# Side-chain changes in a nanobody designed against an ArsC family reductase

The target is an ArsC family reductase from Gammaproteobacteria.

Target sequence: MITVYGIKNCDTIKKARRWLEAHGIDYRFHDYRADGIDAALLNTFIAESGWQPLLNTRGTTWRKLDEATRNGITDAASAAALMTEMPAIIKRPLLCATGKPMLLGFSESSYQQFFDEV

Starting nanobody, numbered sequentially along the chain: QVQLVESGGGLVQAGGSLRLSCAASGRTSDLFYQGWYRQAPGKQRELVAAINSSGRTQYGDFVKGRFTISRGNAKNTVYLQMNSLSVEDTAVYYCAARGLVPRPDNPGRLSWELYWGQGTQVTVSS

Computed backbone of the complex, before any changes:
Amino acid sequence: MITVYGIKNCDTIKKARRWLEAHGIDYRFHDYRADGIDAALLNTFIAESGWQPLLNTRGTTWRKLDEATRNGITDAASAAALMTEMPAIIKRPLLCATGKPMLLGFSESSYQQFFDEV
Amino acid sequence: QVQLVESGGGLVQAGGSLRLSCAASGRTSDLFYQGWYRQAPGKQRELVAAINSSGRTQYGDFVKGRFTISRGNAKNTVYLQMNSLSVEDTAVYYCAARGLVPRPDNPGRLSWELYWGQGTQVTVSS
């Protein structure tokens, strides 16, 4: 099963989905806003990659947080709570395939490599 | 459908060797790679070795050069040569295959599939 996680109206999500469709690859899209996000899903992501790589700390969503909120993100639990409240802060897309480490972000070369590698 | 059949497991003394084989049948032409996972009682299944269609390999960290995966001449069979076995290697060893394969109902579409064999027991006695 291939699953792409993200937010439907994001340009990188549209590019990732178009790439998969052009290559004839079946996939499911999970929109955090429409399909939800819960602690079990986030714990799966965090167990695989850690919480720090999942946070988009270079984006405007992170920069708009007050300093107390940013300083309060110190572990998996605090990161997961923030991601639940503000899904836009989660790096997107996340590409998941059963039995492989997930891939964060989209580029044509990284997607090609993901399906070509062991 | 792809079917995987393991063979070559058994009882071996510590320091000994075993060779596992895995034959794949069915729609195998688009499998990216085949490999071996193992699971000891009460533990999670872990990667032992994998080999892709171009011959690139990956090994679990615990292997430390003791095991070698290879592909047979017919390309539908993979082998795991296991040397310098220790008691910690005791587990059920599963053949696995994964990759993008044509759908049975629409061969122009690719689906991500993960196939498992039935498992073969490897027991290493001290």
């Amino acid at each position: 099963m291939i699953t792409v996680y993200g937010i439907k109206n994001c340009d990188t999500i549209k590019k990732a989905r178009r790439w998969l469709e052009a290559h004839g690859i079946d996939y499911r899209f999970h929109d955090y806003r429409a399909d939800g996000i819960d602690a079990a899903l986030l714990n799966t992501f965090i167990a695989e990659s850690g919480w720090q790589p999942l946070l988009n700390t270079r984006g405007t969503t992170w920069r708009k947080l007050d300093e107390a909120t940013r300083n309060g993100i110190t572990d998996a639990a605090s990161a997961a709570a923030l991601m639940t409240e503000m899904p836009a802060i989660i790096k997107r897309p996340l590409l998941c395939a059963t039995g492989k480490p997930m891939l964060l972000g989209f580029s044509e070369s990284s997607y090609q490599q993901f399906f070509d590698e062991v | 459908q792809v079917q995987l059949v393991e063979s070559g497991g058994g009882l071996v003394q510590a320091g000994g060797s075993l060779r596992l084989s895995c034959a794949a049948s069915g729609r195998t032409s688009d499998l990216f790679y085949q490999g071996w996972y193992r699971q000891a009682p009460g533990k999670q299944r872990e990667l032992v070795a994998a080999i892709n269609s171009s011959g690139r390999t990956q090994y679990g960290d615990f292997v430390k050069g003791r095991f070698t995966i290879s592909r047979g001449n017919a390309k539908n069979t993979v082998y795991l040569q296991m040397n310098s076995l220790s008691v910690e290697d005791t587990a059920v060893y599963y053949c696995a295959a994964r990759g993008l394969v044509p759908r049975p109902d629409n061969p122009g579409r690719l689906s991500w599939e993960l196939y498992w064999g039935q498992g073969t027991q490897v027991t290493v006695s001290s």

All structures and outcomes below are computed predictions, plausible but untested by experiment.

## 1. Positions 33 and 56

The first variant changes the binder's tyrosine 33 to arginine in CDR1 and arginine 56 to leucine in CDR2. Predicted binding is greatly reduced. In the starting design, Tyr33 rests against target Val118, and Arg56 hydrogen-bonds to the backbone of target Asp116. The variant has no reliable bound arrangement, and either mutation could be responsible. The starting design remains the current lead.

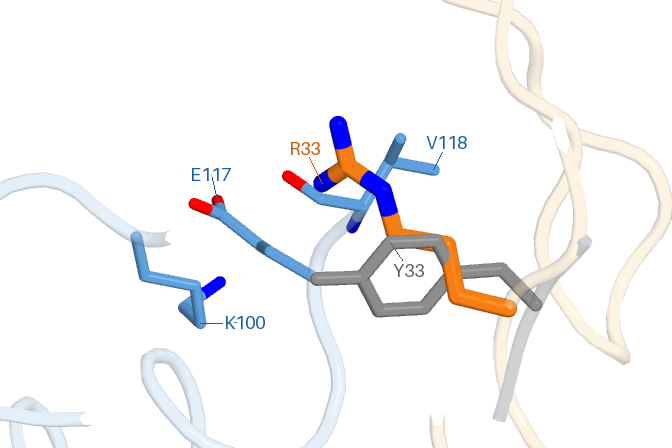
Tyrosine 33 (gray) to arginine (orange), overlaid on the earlier pose, with target Lys100, Glu117 and Val118 in blue. Throughout, dashed lines are the polar contacts of just the one model drawn; the text goes by what most predictions agree on, which may be fewer bonds.

## 2. Positions 32 and 33

Changing phenylalanine 32 to arginine and tyrosine 33 to isoleucine, both in CDR1, improves predicted binding. Phe32 has no lasting contact, whereas Arg32 forms a salt bridge with target Asp116. Ile33 extends the packing from target Val118 to Asp116 and Glu117. Binder Asn52 also gains a hydrogen bond to the Asp116 backbone, and binder Arg56 a salt bridge to Glu117. Together, the mutations appear to suit the target's acidic C-terminal end. This variant becomes the current lead.

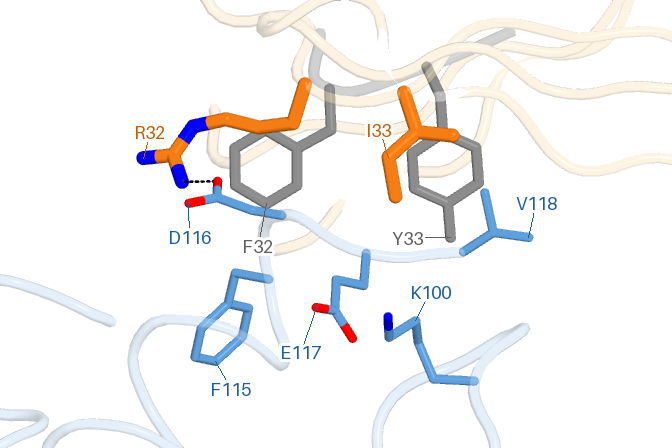
Phenylalanine 32 to arginine and tyrosine 33 to isoleucine, with target Lys100 and Phe115 through Val118.

## 3. Positions 52 and 100

With asparagine 52 to tryptophan in CDR2 and leucine 100 to isoleucine in CDR3, predicted binding is sharply reduced. The lead's Asn52 bonds to the backbone of target Asp116, while Leu100 lies against target Ile25 and Phe115. The variant cannot be placed with confidence. Tryptophan's bulk or isoleucine's branching near the backbone may spoil the fit.

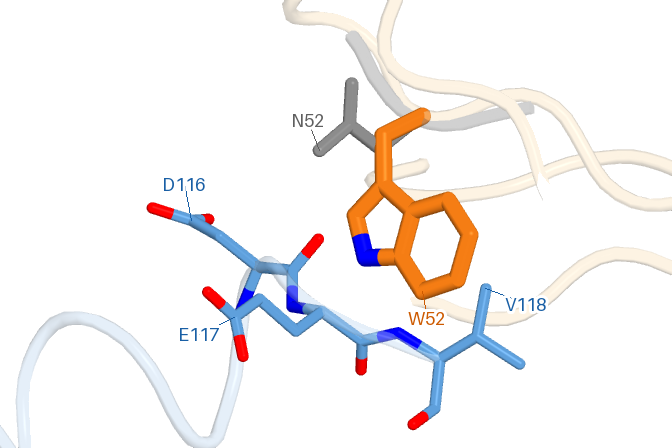
Asparagine 52 to tryptophan, overlaid on the earlier pose, with target Asp116, Glu117 and Val118.

## 4. Position 113

Mutating glutamate 113 to arginine in CDR3 reduces predicted binding. Neither side chain holds a steady contact, so the effect is probably indirect. Binder Leu110 gains packing against target Ile25, but binder Arg98 now lies near the similarly charged target Lys100. The charge reversal may make the local electrostatics less favorable.

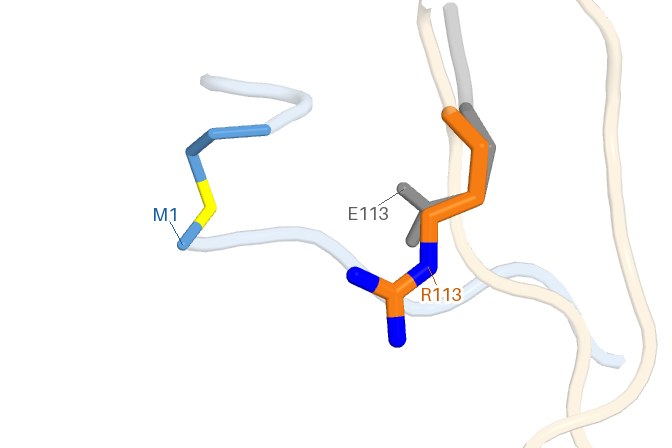
Glutamate 113 to arginine, with target Met1.

## 5. Positions 52 and 112

This variant combines asparagine 52 to alanine with tryptophan 112 to isoleucine in CDR3, and predicted binding is much reduced. Trp112 nestles among target Ile2, Ala97, Thr98, Lys100 and Phe115 and hydrogen-bonds to the Thr98 backbone. No dependable complex emerges for the variant. Isoleucine may underfill that site, and alanine cannot supply Asn52's hydrogen bond, but the two effects cannot be separated.

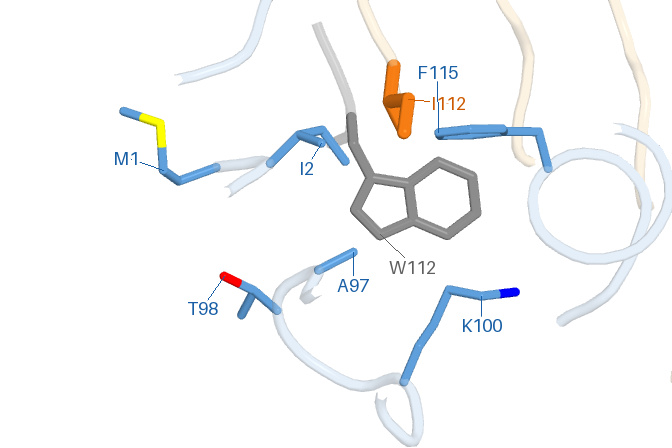
Tryptophan 112 to isoleucine, with target Met1, Ile2, Ala97, Thr98, Lys100 and Phe115.

## 6. Position 33

On its own, isoleucine 33 to arginine greatly reduces predicted binding. Ile33 fits against target Asp116, Glu117 and Val118, while the Arg33 variant finds no convincing placement. Despite the acidic neighbors, this position seems to need hydrophobic packing more than positive charge. Arginine here may also have contributed to the loss in variant 1.

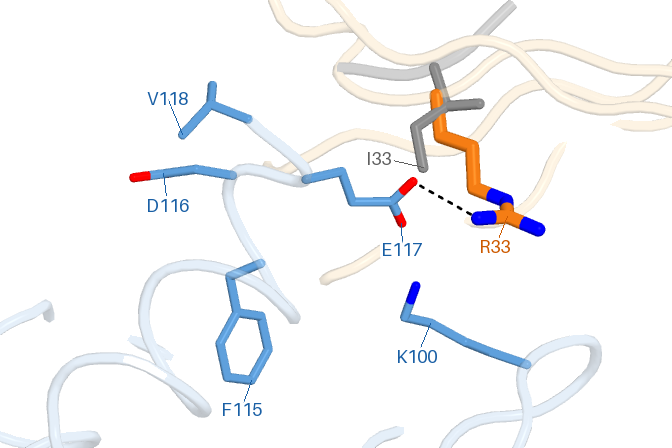
Isoleucine 33 to arginine, with target Lys100 and Phe115 through Val118.

## 7. Position 32

Next comes arginine 32 to tyrosine, for which predicted binding is strongly reduced. The salt bridge to target Asp116 disappears, and Tyr32 makes no stable contact in its place. Since neither phenylalanine nor tyrosine engages the target from here, arginine's charge and reach probably account for its advantage.

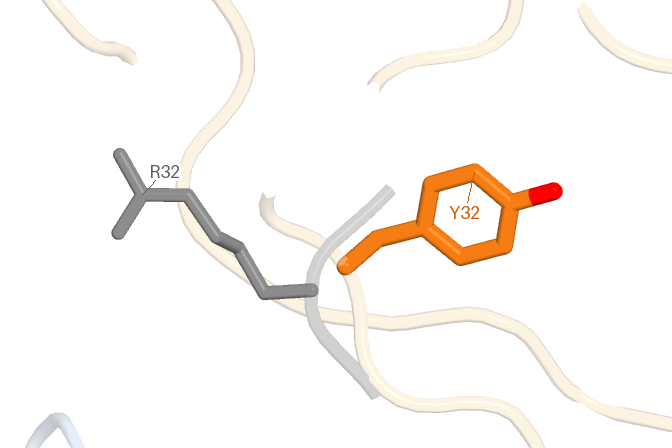
Arginine 32 to tyrosine, with the earlier binder overlaid on the new pose and no target residue near enough to draw.

## 8. Positions 58 and 108

Glutamine 58 to lysine in CDR2 is paired with glycine 108 to alanine in CDR3. Predicted binding is improved. Both before and after, residue 58 leans on target Val118 and residue 108 only grazes target Gly24. Elsewhere, binder Asn52 gains packing with target Val118 and binder Leu114 with target Thr98, while Ile33 and Arg56 lose their contacts with target Glu117. These exchanges do not clearly explain the gain or assign it to one mutation. Both are carried forward in the current lead.

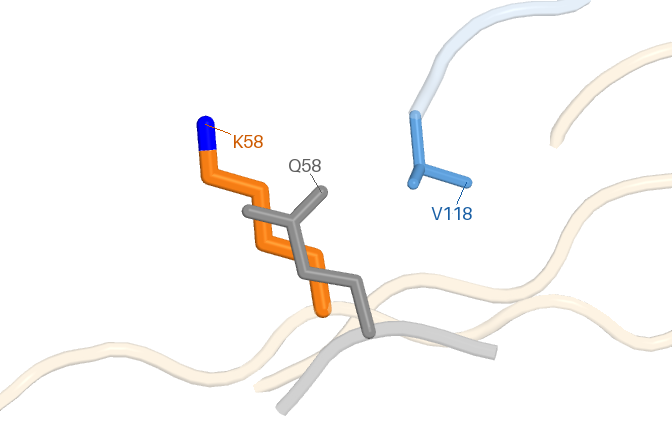
Glutamine 58 to lysine, with target Val118.

## 9. Position 112

The single mutation of tryptophan 112 to phenylalanine improves predicted binding. Phe112 keeps the packing with target Ile2, Ala97, Lys100 and Phe115 and adds target Phe114, giving up the contacts with Thr98 and a backbone hydrogen bond to Met1. Binder Arg98 shifts its hydrogen bond from the backbone of target Gly99 to that of Thr98, and Ile33 and Arg56 regain target Glu117. The smaller ring appears to sit better in this largely hydrophobic site. The variant takes over as the current lead.

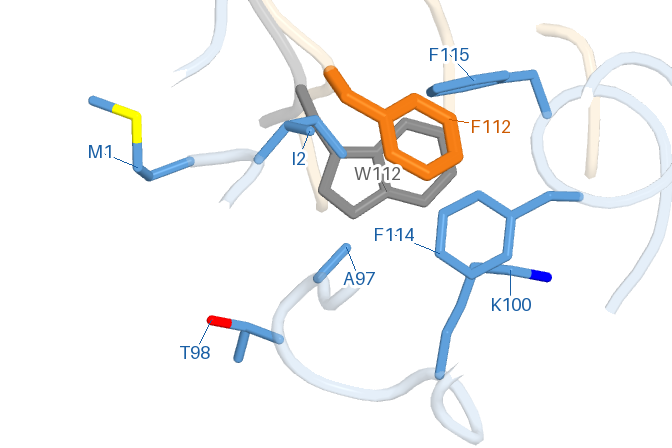
Tryptophan 112 to phenylalanine, among target residues including Ile2, Thr98, Phe114 and Phe115.

## 10. Position 30

Changing aspartate 30 to asparagine in CDR1 leaves predicted binding essentially unchanged. Neither residue makes a persistent contact with the target, which suggests that this charge matters little. The current lead keeps Asp30.

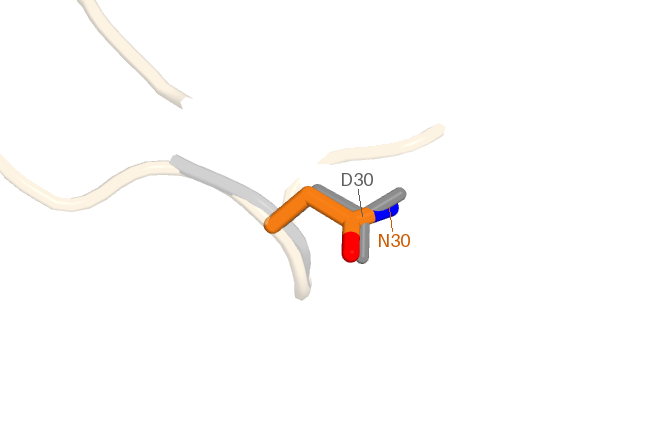
Aspartate 30 to asparagine, with no target residue near enough to draw.

## 11. Positions 56 and 100

When arginine 56 to serine accompanies leucine 100 to valine, predicted binding is severely reduced. The lead's Arg56 pairs with target Glu117, and Leu100 covers target Ile25 and Phe115. How the variant would sit is uncertain. Serine lacks the charge for the salt bridge and valine may fall short of the hydrophobic patch, so either could contribute.

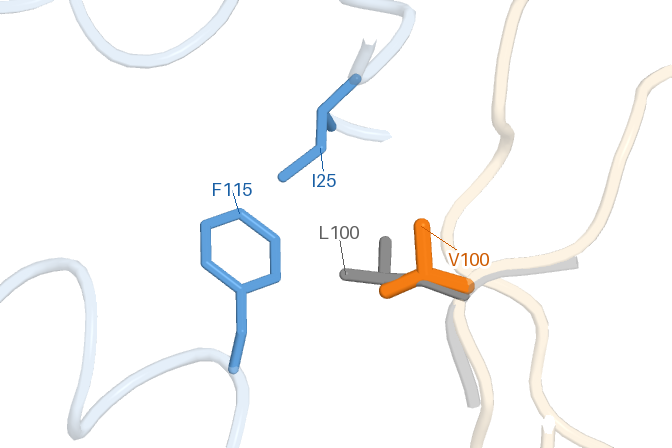
Leucine 100 to valine, with target Ile25 and Phe115.

## 12. Positions 58 and 114

Lysine 58 to tyrosine, together with leucine 114 to tryptophan in CDR3, reduces predicted binding. Tyr58 touches target Glu117 as well as Val118, and Trp114 hydrogen-bonds to the backbone of target Thr98, a residue that leucine only brushes. Binder Ala50, however, loses its packing with Val118. The larger rings may disturb the surrounding fit, though the contacts leave the cause unclear.

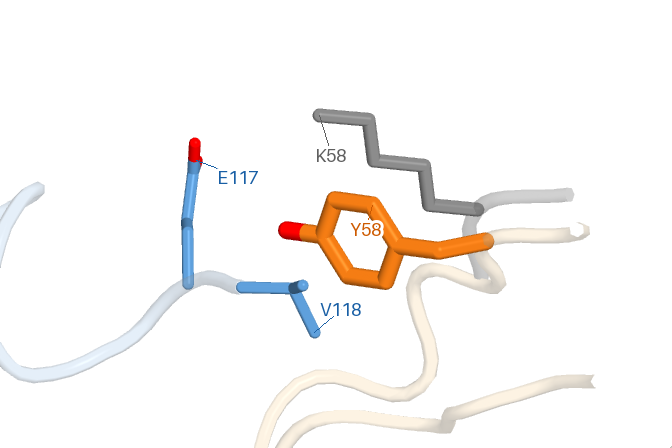
Lysine 58 to tyrosine, with target Glu117 and Val118.

## 13. Position 100

After mutation of leucine 100 to phenylalanine, predicted binding is about the same. Both side chains contact target Ile25 and Phe115, although binder Phe112 loses its packing with target Ala97 and Lys100. The patch seems to accept either sizeable hydrophobic residue. Leu100 stays in the current lead.

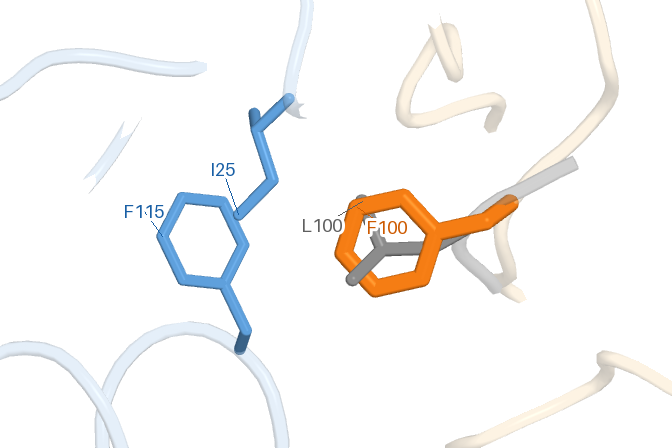
Leucine 100 to phenylalanine, with target Ile25 and Phe115.

## 14. Positions 52 and 112

Asparagine 52 to lysine and phenylalanine 112 to methionine together leave predicted binding greatly reduced. In the lead, Asn52 bonds to the backbone of target Asp116, and Phe112 fills the site around target Ile2, Phe114 and Phe115. The variant has no well-defined binding mode. Lysine may be too long for the first role, or flexible methionine a poor substitute for a flat ring.

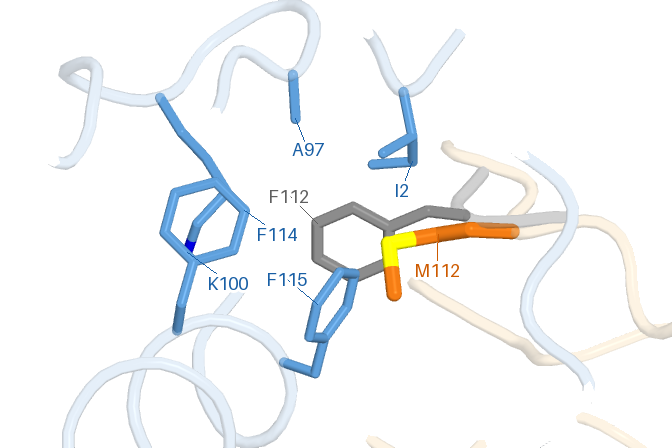
Phenylalanine 112 to methionine, with target Ile2, Ala97, Lys100, Phe114 and Phe115.

## 15. Positions 50 and 112

Here the mutations are alanine 50 to tryptophan in CDR2 and phenylalanine 112 to glycine. Predicted binding is drastically reduced, and no trustworthy complex results. Tryptophan may crowd target Val118, which Ala50 touches, while glycine removes the whole side chain from the hydrophobic site. Either change might be enough.

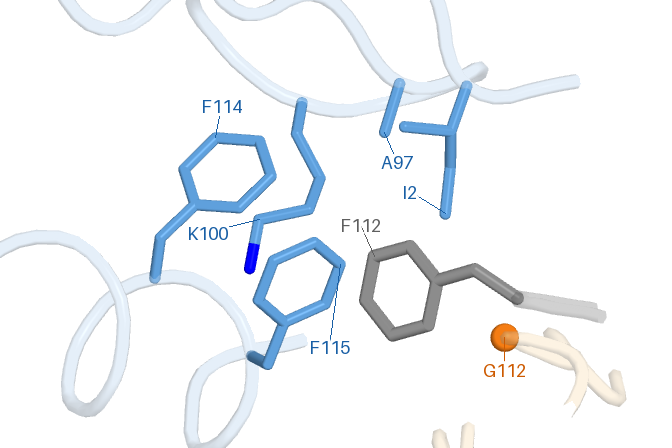
Phenylalanine 112 to glycine, with target Ile2, Ala97, Lys100, Phe114 and Phe115.

## What the predictions favor

Variant 9 is the best overall, carrying Arg32, Ile33, Lys58, Ala108 and Phe112. Its predicted binding is greatly improved over the start, and its interface is modelled with moderate confidence.

Final sequence: QVQLVESGGGLVQAGGSLRLSCAASGRTSDLRIQGWYRQAPGKQRELVAAINSSGRTKYGDFVKGRFTISRGNAKNTVYLQMNSLSVEDTAVYYCAARGLVPRPDNPARLSFELYWGQGTQVTVSS

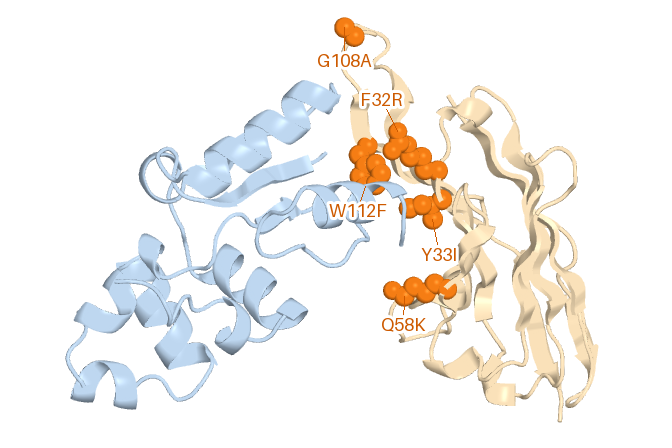
The final complex, with the target pale blue, the binder pale orange and side chains that differ from the start as orange spheres.

At the target's acidic end, the predictions favor arginines at binder positions 32 and 56, paired with target Asp116 and Glu117. The evidence is most direct for Arg32. Binder Ile33, Ala50 and Lys58 surround target Val118, and Asn52 adds a hydrogen bond to the target backbone.

On the hydrophobic surface around target Phe115, they favor an aromatic ring at binder position 112, preferably phenylalanine, and leucine or phenylalanine at 100. Binder Arg103 and Arg109 form salt bridges with target Asp26, and binder Leu110 makes backbone hydrogen bonds with target Gly24 and Asp26, though no variant tests these three positions.

The predictions disfavor tyrosine at binder position 32 and arginine at 33 or 113. Paired mutations also argue, less directly, against replacing Asn52 or Arg56, adding large rings at 50, 58 or 114, placing isoleucine or valine at 100, or removing the ring at 112.